The surface that this binder covered on its target, a DUF2750 domain-containing protein, had two parts: a cluster of arginines presented by helices, and a neighbouring stretch of loops. The binder was a helical miniprotein of 92 residues. All the structures and changes in binding described here were computed, and none was measured.

Target sequence: MSQSGAEAAAFFRDVSQNSAVWLVRDDDGSPTHLSADGTRSLPFWSTSSRAQRAAKIWGHGLRIDSMALDTWCDHVLPDAARDGLVIGINWSGPRLVGWSFTPDEVVNRLAAARTVT

Starting binder sequence: SYVLEVLREELEYIVATARSEEELREGLRYVLIYFIEYVREVMERQGASKELREILSDLEEVLKMAEKADNEELEDIANYLRRQIVEVARLA

Predicted starting complex, target first:
């Protein structure tokens, strides 16, 4: 079994425990990443400290913000699905890259995480 | 590659067995140092593609970050290393 899922596990564990999702933004919105295959990722973080590290790496006057998990699930995930976006989770490292999941995959993993505690 | 398989195994061993933040940091730093040396070897052997140069530069930056990283950041560094081992395996 791939160890690549350990990063995803931390995200879903944290957001389920804290009932909050963190993001990085400015007045115009959040940065996205366009991959070579044309897929655009919208990233989120499971803790304020992770988001703050990301904002620092990106620079450009970006700040952190948060929303309730239920608000994220009810509005952000459906909007991303409509716009063809995938969800980046806990991106880190000097280039701020990591795993991305479709909104449907995120819903499934959240459901699984909520039954584990 | 044999070296990358060893690095991956050592990474998972450290993550599974570290008993403290300092033990995790020391173990991840060890993996980072050897991984950097391997990437340098690959670049010498087959040329320094843009992708390999970026990975090396990033690994060196992550090694600096690991020096003072707390458990949360060390967790993120371990996940980053998992991804980069796969990527270097593809490129090498």
């Amino acid at each position: 079994m791939s160890q690549s899922g350990a990063e995803a596990a931390a995200f879903f564990r944290d957001v389920s425990q804290n009932s909050a999702v963190w993001l990085v933004r400015d007045d115009d919105g959040s940065p996205t990443h366009l991959s070579a295959d044309g897929t655009r990722s919208l990233p989120f973080w499971s803790t304020s400290s992770r988001a703050q590290r990301a904002a620092k790496i990106w620079g450009h006057g970006l700040r952190i913000d948060s929303m309730a998990l239920d608000t994220w699930c009810d509005h952000v995930l459906p909007d991303a699905a409509r716009d063809g976006l995938v969800i980046g989770i806990n991106w880190s490292g000097p280039r701020l890259v990591g795993w991305s999941f479709t909104p449907d995959e995120v819903v499934n993993r959240l459901a699984a995480a909520r039954t584990v505690t | 590659s044999y070296v990358l398989e060893v690095l991956r195994e050592e990474l998972e061993y450290i993550v599974a067995t570290a008993r403290s933040e300092e033990e995790l940091r020391e173990g991840l730093r060890y993996v980072l140092i050897y991984f950097i040396e391997y990437v340098r070897e690959v670049m010498e052997r087959q040329g320094a593609s843009k992708e390999l140069r970026e990975i090396l530069s990033d690994l060196e930056e992550v090694l600096k970050m690991a020096e003072k990283a707390d458990n949360e950041e060390l967790e993120d560094i371990a996940n980053y290393l998992r991804r980069q081992i796969v990527e270097v395996a593809r490129l090498a």

At the start, Glu72, Glu75 and Asp76 on the binder's fourth helix faced the target's Arg13, Arg50 and Arg53, while the third helix lay against the target's Pro94 and Arg95.

In the model, the first design, p.Glu54Lys with p.Asn71Ser, appeared to bind far worse than the starting one. Binder Glu54 had rested against target Arg95, and Asn71 had made no lasting contact. The variant could not be placed reliably on the target, so the contacts did not reveal which edit was responsible.

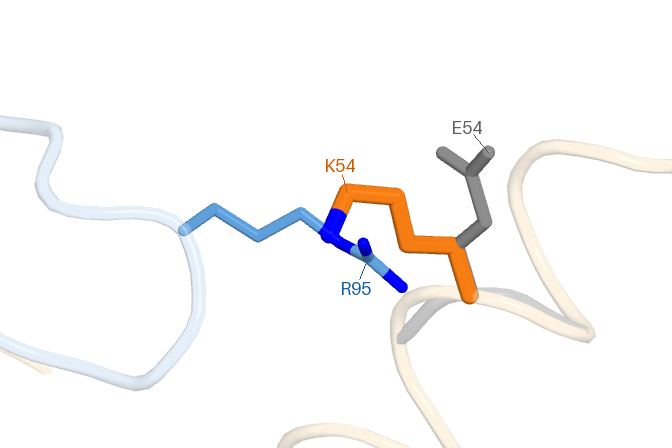
The p.Glu54Lys edit laid onto the earlier pose, with the old side chain gray, the new one orange and target Arg95 blue. Here and below, any dashes link polar atoms that lie close in one sampled model; the discussion ignores those that don't recur across predictions.

Introduced into the starting binder, p.Glu54Lys with p.Arg83Tyr was a large improvement in predicted binding. Binder Arg83 had formed a salt bridge with target Glu7, hydrogen-bonded to the Val97 backbone and touched Gly98. Tyr83 instead lay against Val97, Gly98 and Trp99, and binder Asn79 gained hydrogen bonds to the target's Ala8 backbone and Trp99. Lys54 still leaned on target Arg95, despite their like charges. Since the previous design also carried Lys54, the tyrosine was the likelier source of the gain, perhaps because a flat ring fits well over a glycine flanked by hydrophobic residues. Both edits were carried forward.

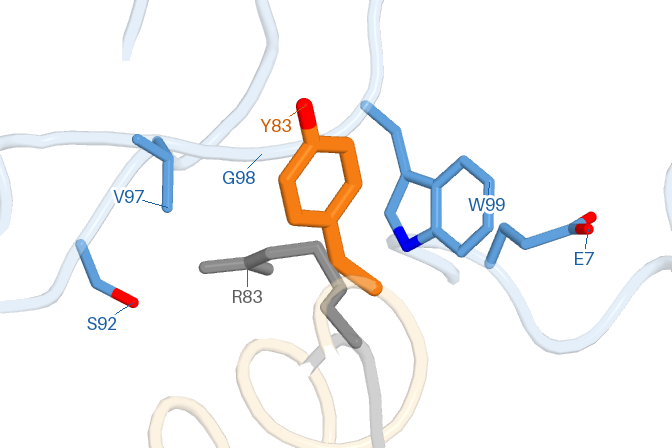
The p.Arg83Tyr edit with target Glu7, Ser92, Val97, Gly98 and Trp99.

The design with p.Asp76Leu and p.Tyr83Gln was predicted to be far looser than the best design so far. Leucine could not replace binder Asp76's salt bridges to target Arg50 and Arg53, and glutamine had no ring to lay on the Val97 to Trp99 loop. Either loss might explain why no convincing complex emerged.

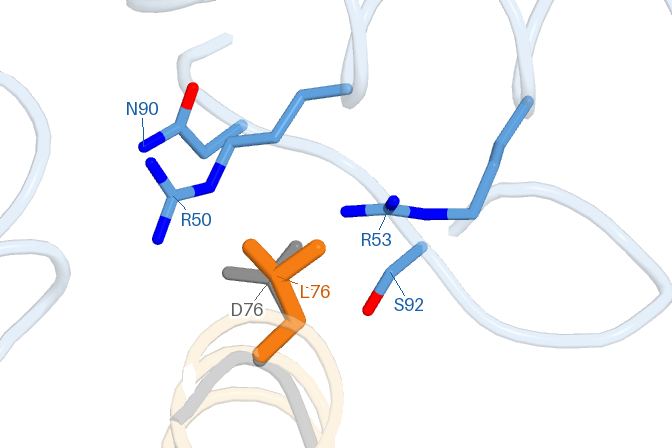
The p.Asp76Leu edit on the earlier pose, with target Arg50, Arg53, Asn90 and Ser92.

Once p.Ile55Val and p.Glu72Arg were made, the modelled grip was much weaker than that of the best design so far. Binder Ile55 had only grazed target Arg95, but Glu72 had hydrogen-bonded to Thr47 and Ser49 and paired with Arg50 and Arg53. The variant found no dependable position, plausibly because those arginines repelled the new one.

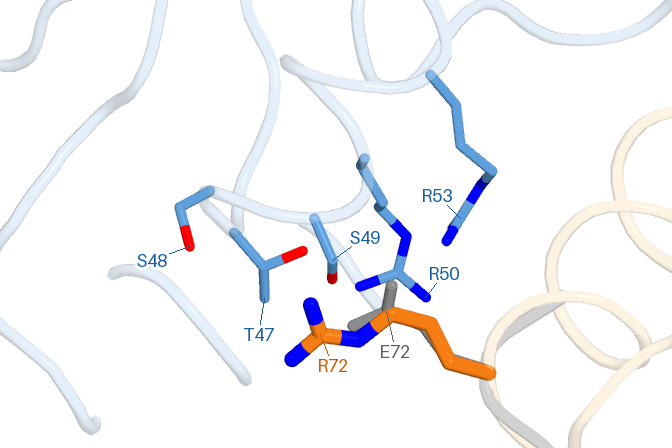
The p.Glu72Arg edit on the earlier pose, with target Thr47, Ser49, Arg50 and Arg53.

As a result of p.Asp58Leu and p.Glu72Lys, predicted affinity fell steeply. Binder Asp58 had lain against target Pro94 and formed a salt bridge with Arg95. This design removed that charge and again put a positive one at binder position 72, beside the target's arginines. Both changes could have hurt, and the binder's placement was too uncertain to show new contacts.

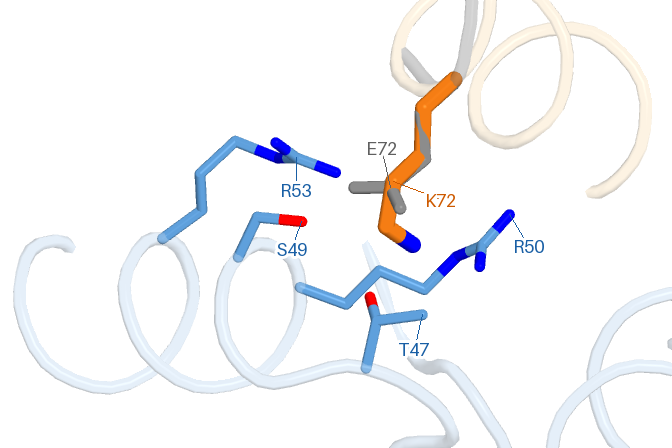
The p.Glu72Lys edit on the earlier pose, with target Thr47, Ser49, Arg50 and Arg53.

With p.Ile55Met and p.Asn79Glu in place, the binder was expected to bind far more loosely. Binder Ile55 had been marginal, whereas Asn79 had hydrogen-bonded to target Ala8 and Trp99. Glutamate is longer, charged and lacks the amide's hydrogen-bond donor, so it may have suited that site poorly, although there was no trustworthy structure to check.

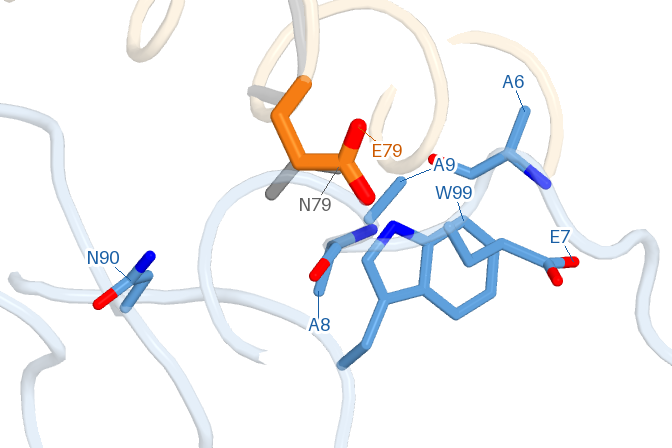
The p.Asn79Glu edit on the earlier pose, with target Glu7, Ala8, Asn90 and Trp99.

In the model, p.Lys54Met with p.Tyr83Arg appeared to leave the binder much worse at binding. Binder Lys54 had touched target Arg95, and Tyr83 had covered Val97 to Trp99. Losing the ring probably mattered, but could not by itself explain the lack of a well-defined complex, since the starting design had formed one with Arg83.

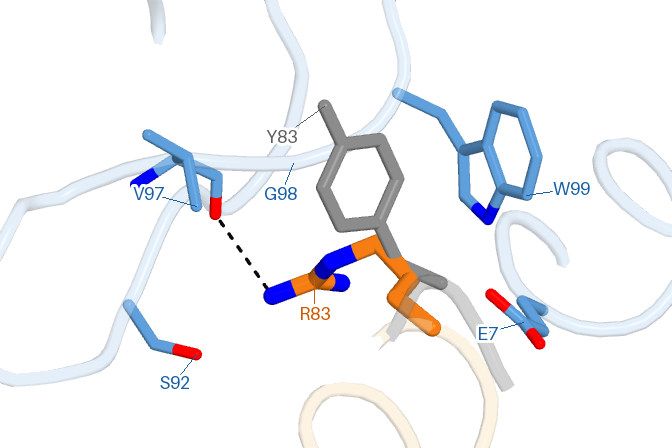
The p.Tyr83Arg edit with target Glu7, Ser92, Val97, Gly98 and Trp99.

Introduced together, p.Val6Glu and p.Tyr13Lys improved predicted binding over the best design so far. Both positions lay on the binder's first helix, and neither touched the target consistently before or after, so the contacts did not explain the gain. Glutamate and lysine generally favor helices more than valine and tyrosine do, making an indirect effect possible. Both edits were kept.

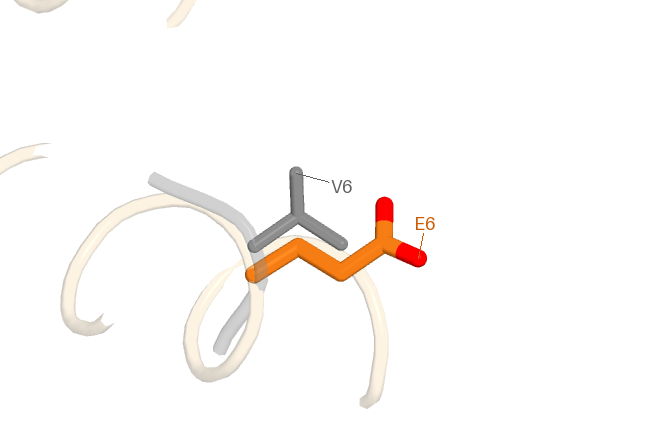
The p.Val6Glu edit, with no target residue near enough to be drawn.

The design adding p.Asp58Leu and p.Glu61Gln was computed to be far looser than this new best. Both binder acids had rested on target Pro94, and Asp58 had also paired with Arg95. No reliable binding mode remained. Leu58 had now appeared in two poor designs, which suggested that the salt bridge mattered, though neither design isolated it.

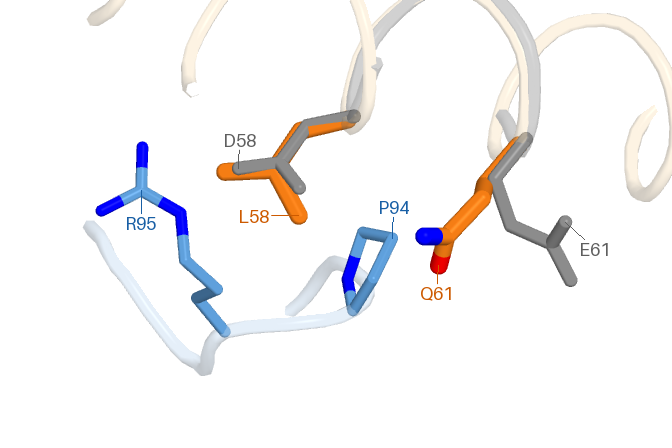
The p.Asp58Leu and p.Glu61Gln edits on the earlier pose, with target Pro94 and Arg95.

Once p.Asp58Phe and p.Val62Tyr were made, the predicted grip loosened greatly. Binder Asp58 and Val62 had both fitted against target Pro94. Two large rings may have crowded that loop while also giving up the salt bridge to Arg95, and the model could not settle on an arrangement.

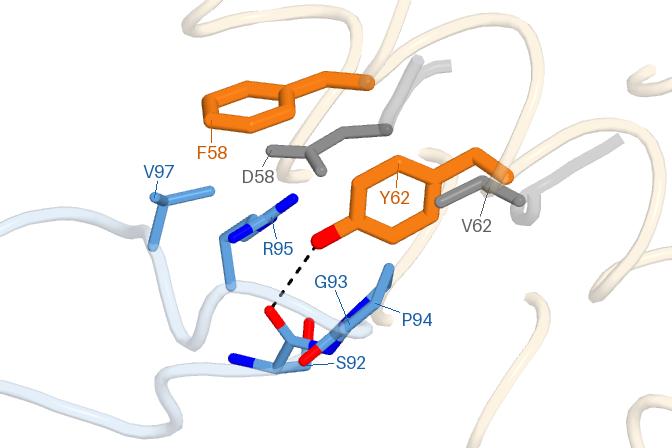
The p.Val62Tyr and p.Asp58Phe edits with target Gly93, Pro94, Arg95 and Val97.

After p.Tyr30Arg and p.Tyr83Phe, predicted affinity held about level. Binder position 30, on the second helix, made no persistent contact either way. Phe83 covered target Val97, Gly98 and Trp99 as tyrosine had, suggesting that the ring mattered more than its hydroxyl. The edits were not kept.

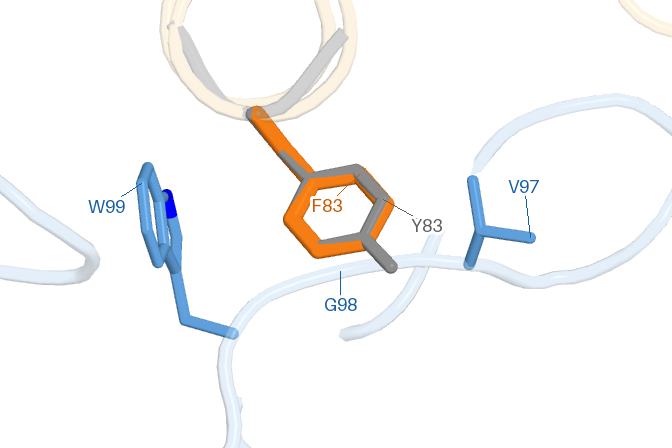
The p.Tyr83Phe edit with target Val97, Gly98 and Trp99.

With p.Ala66Val and p.Val86Ala in place, the binder was expected to bind much as before. Binder position 66 stayed out of steady contact. Val86 had rested on target Trp99, which Ala86 scarcely reached, while binder Arg8 gained a salt bridge to target Glu7. The valine contact was apparently either dispensable or compensated, and the best design so far stood.

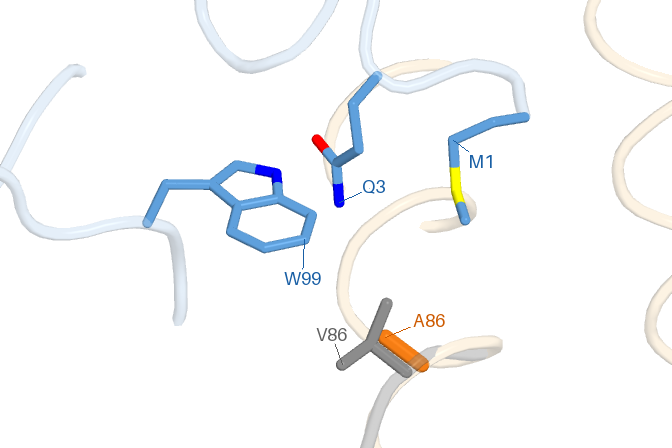
The p.Val86Ala edit with target Met1, Gln3 and Trp99.

In the model, p.Glu75Ala with p.Gln84Leu appeared to make binding far worse. Binder Glu75 had touched target Ala10 and bridged Arg13 and Arg50, and alanine did none of this. Leu84 lost only a glancing contact with target Val97. Elsewhere the contacts shifted, with binder Asn79 losing its bond to target Ala8. The missing salt bridges seemed the likeliest cause.

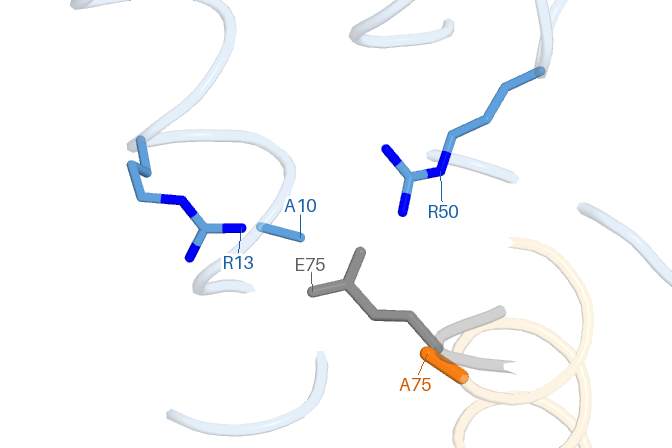
The p.Glu75Ala edit with target Ala10, Arg13 and Arg50.

Introduced into the best design so far, p.Glu72Leu and p.Asn79Tyr were a large setback for predicted binding. Binder Tyr79 reached target Glu7, Asn90, Trp91, Gly98 and Trp99, and hydrogen-bonded to the Ile89 and Trp99 backbones. Leu72, however, made only a backbone hydrogen bond to target Arg53 in place of the glutamate's polar network, and binder Glu75 lost its bridge to target Arg13. The added packing apparently could not make up for the lost charge pairs.

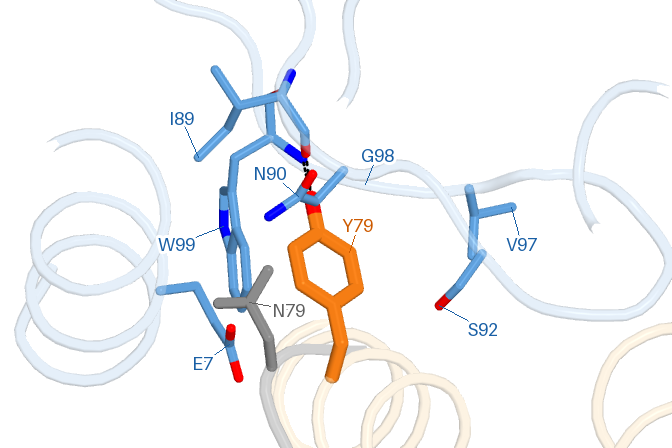
The p.Asn79Tyr edit with target Glu7, Ile89, Asn90, Gly98 and Trp99.

The design with p.Glu73Phe and p.Gln84Phe was predicted to be far looser than the best design so far. Binder Phe73 lay against target Arg53 as glutamate had, and Phe84 met Val97 more fully. Yet binder Val62, Tyr80 and Arg82 lost their respective contacts with target Pro94, Val97 and Ala6. The bulkier rings may have unseated the helices, and removing an acid near Arg53 may have added to the cost.

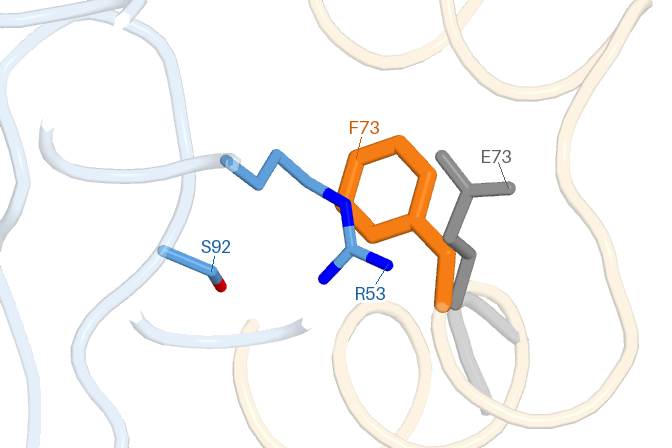
The p.Glu73Phe edit with target Arg53 and Ser92.

Once p.Asp76Pro and p.Tyr80Phe were made, the modelled grip weakened sharply. Binder Asp76 had paired with target Arg50 and Arg53, and Tyr80 had lain on Gly93 and Val97. The variant gave no credible complex. Proline was the stronger suspect, since it removed the charge and tends to disrupt a helix.

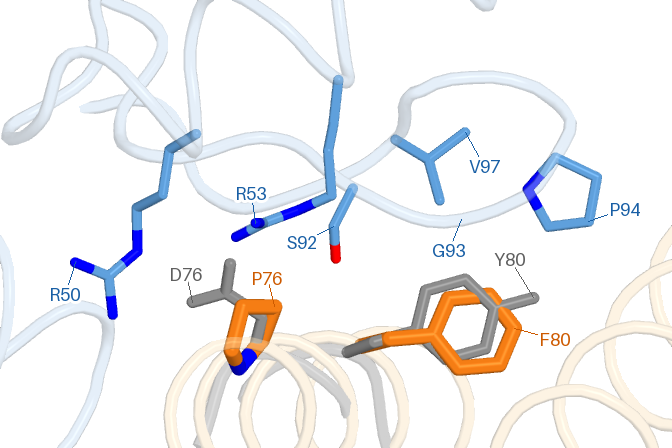
The p.Asp76Pro and p.Tyr80Phe edits on the earlier pose, with target Arg50, Arg53, Gly93 and Val97.

The best design overall carried p.Val6Glu, p.Tyr13Lys, p.Glu54Lys and p.Arg83Tyr. It was predicted to bind far better than the start, with a confidently modelled interface.

Final binder sequence: SYVLEELREELEKIVATARSEEELREGLRYVLIYFIEYVREVMERQGASKELRKILSDLEEVLKMAEKADNEELEDIANYLRYQIVEVARLA

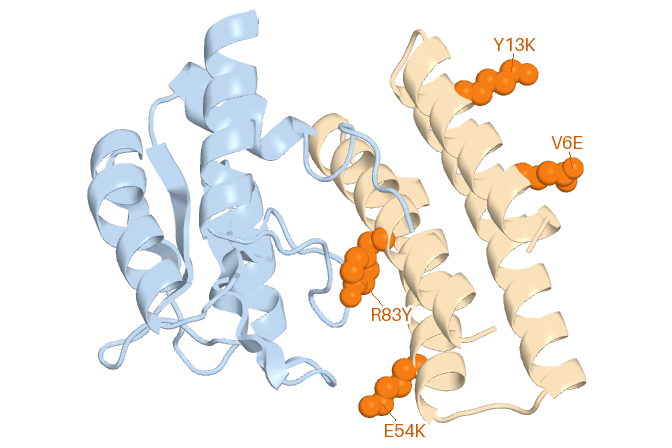
The whole final complex, with the target pale blue, the binder pale orange and the side chains that differ from the start as orange spheres.

The predictions favored a binder that met the target's Arg13, Arg50 and Arg53 with acids at positions 72, 75 and 76, and covered its Val97 to Trp99 loop with tyrosine or phenylalanine at 83. They also favored a small hydrogen-bonding amide at binder position 79, and an acid at 58 with a compact side chain at 62 against target Pro94 and Arg95. Because edits came in pairs, these preferences remained inferences. The changes to avoid appeared to be neutralizing or reversing those acids, putting proline within the fourth helix, and adding large rings at binder positions 58, 62, 73 or 84.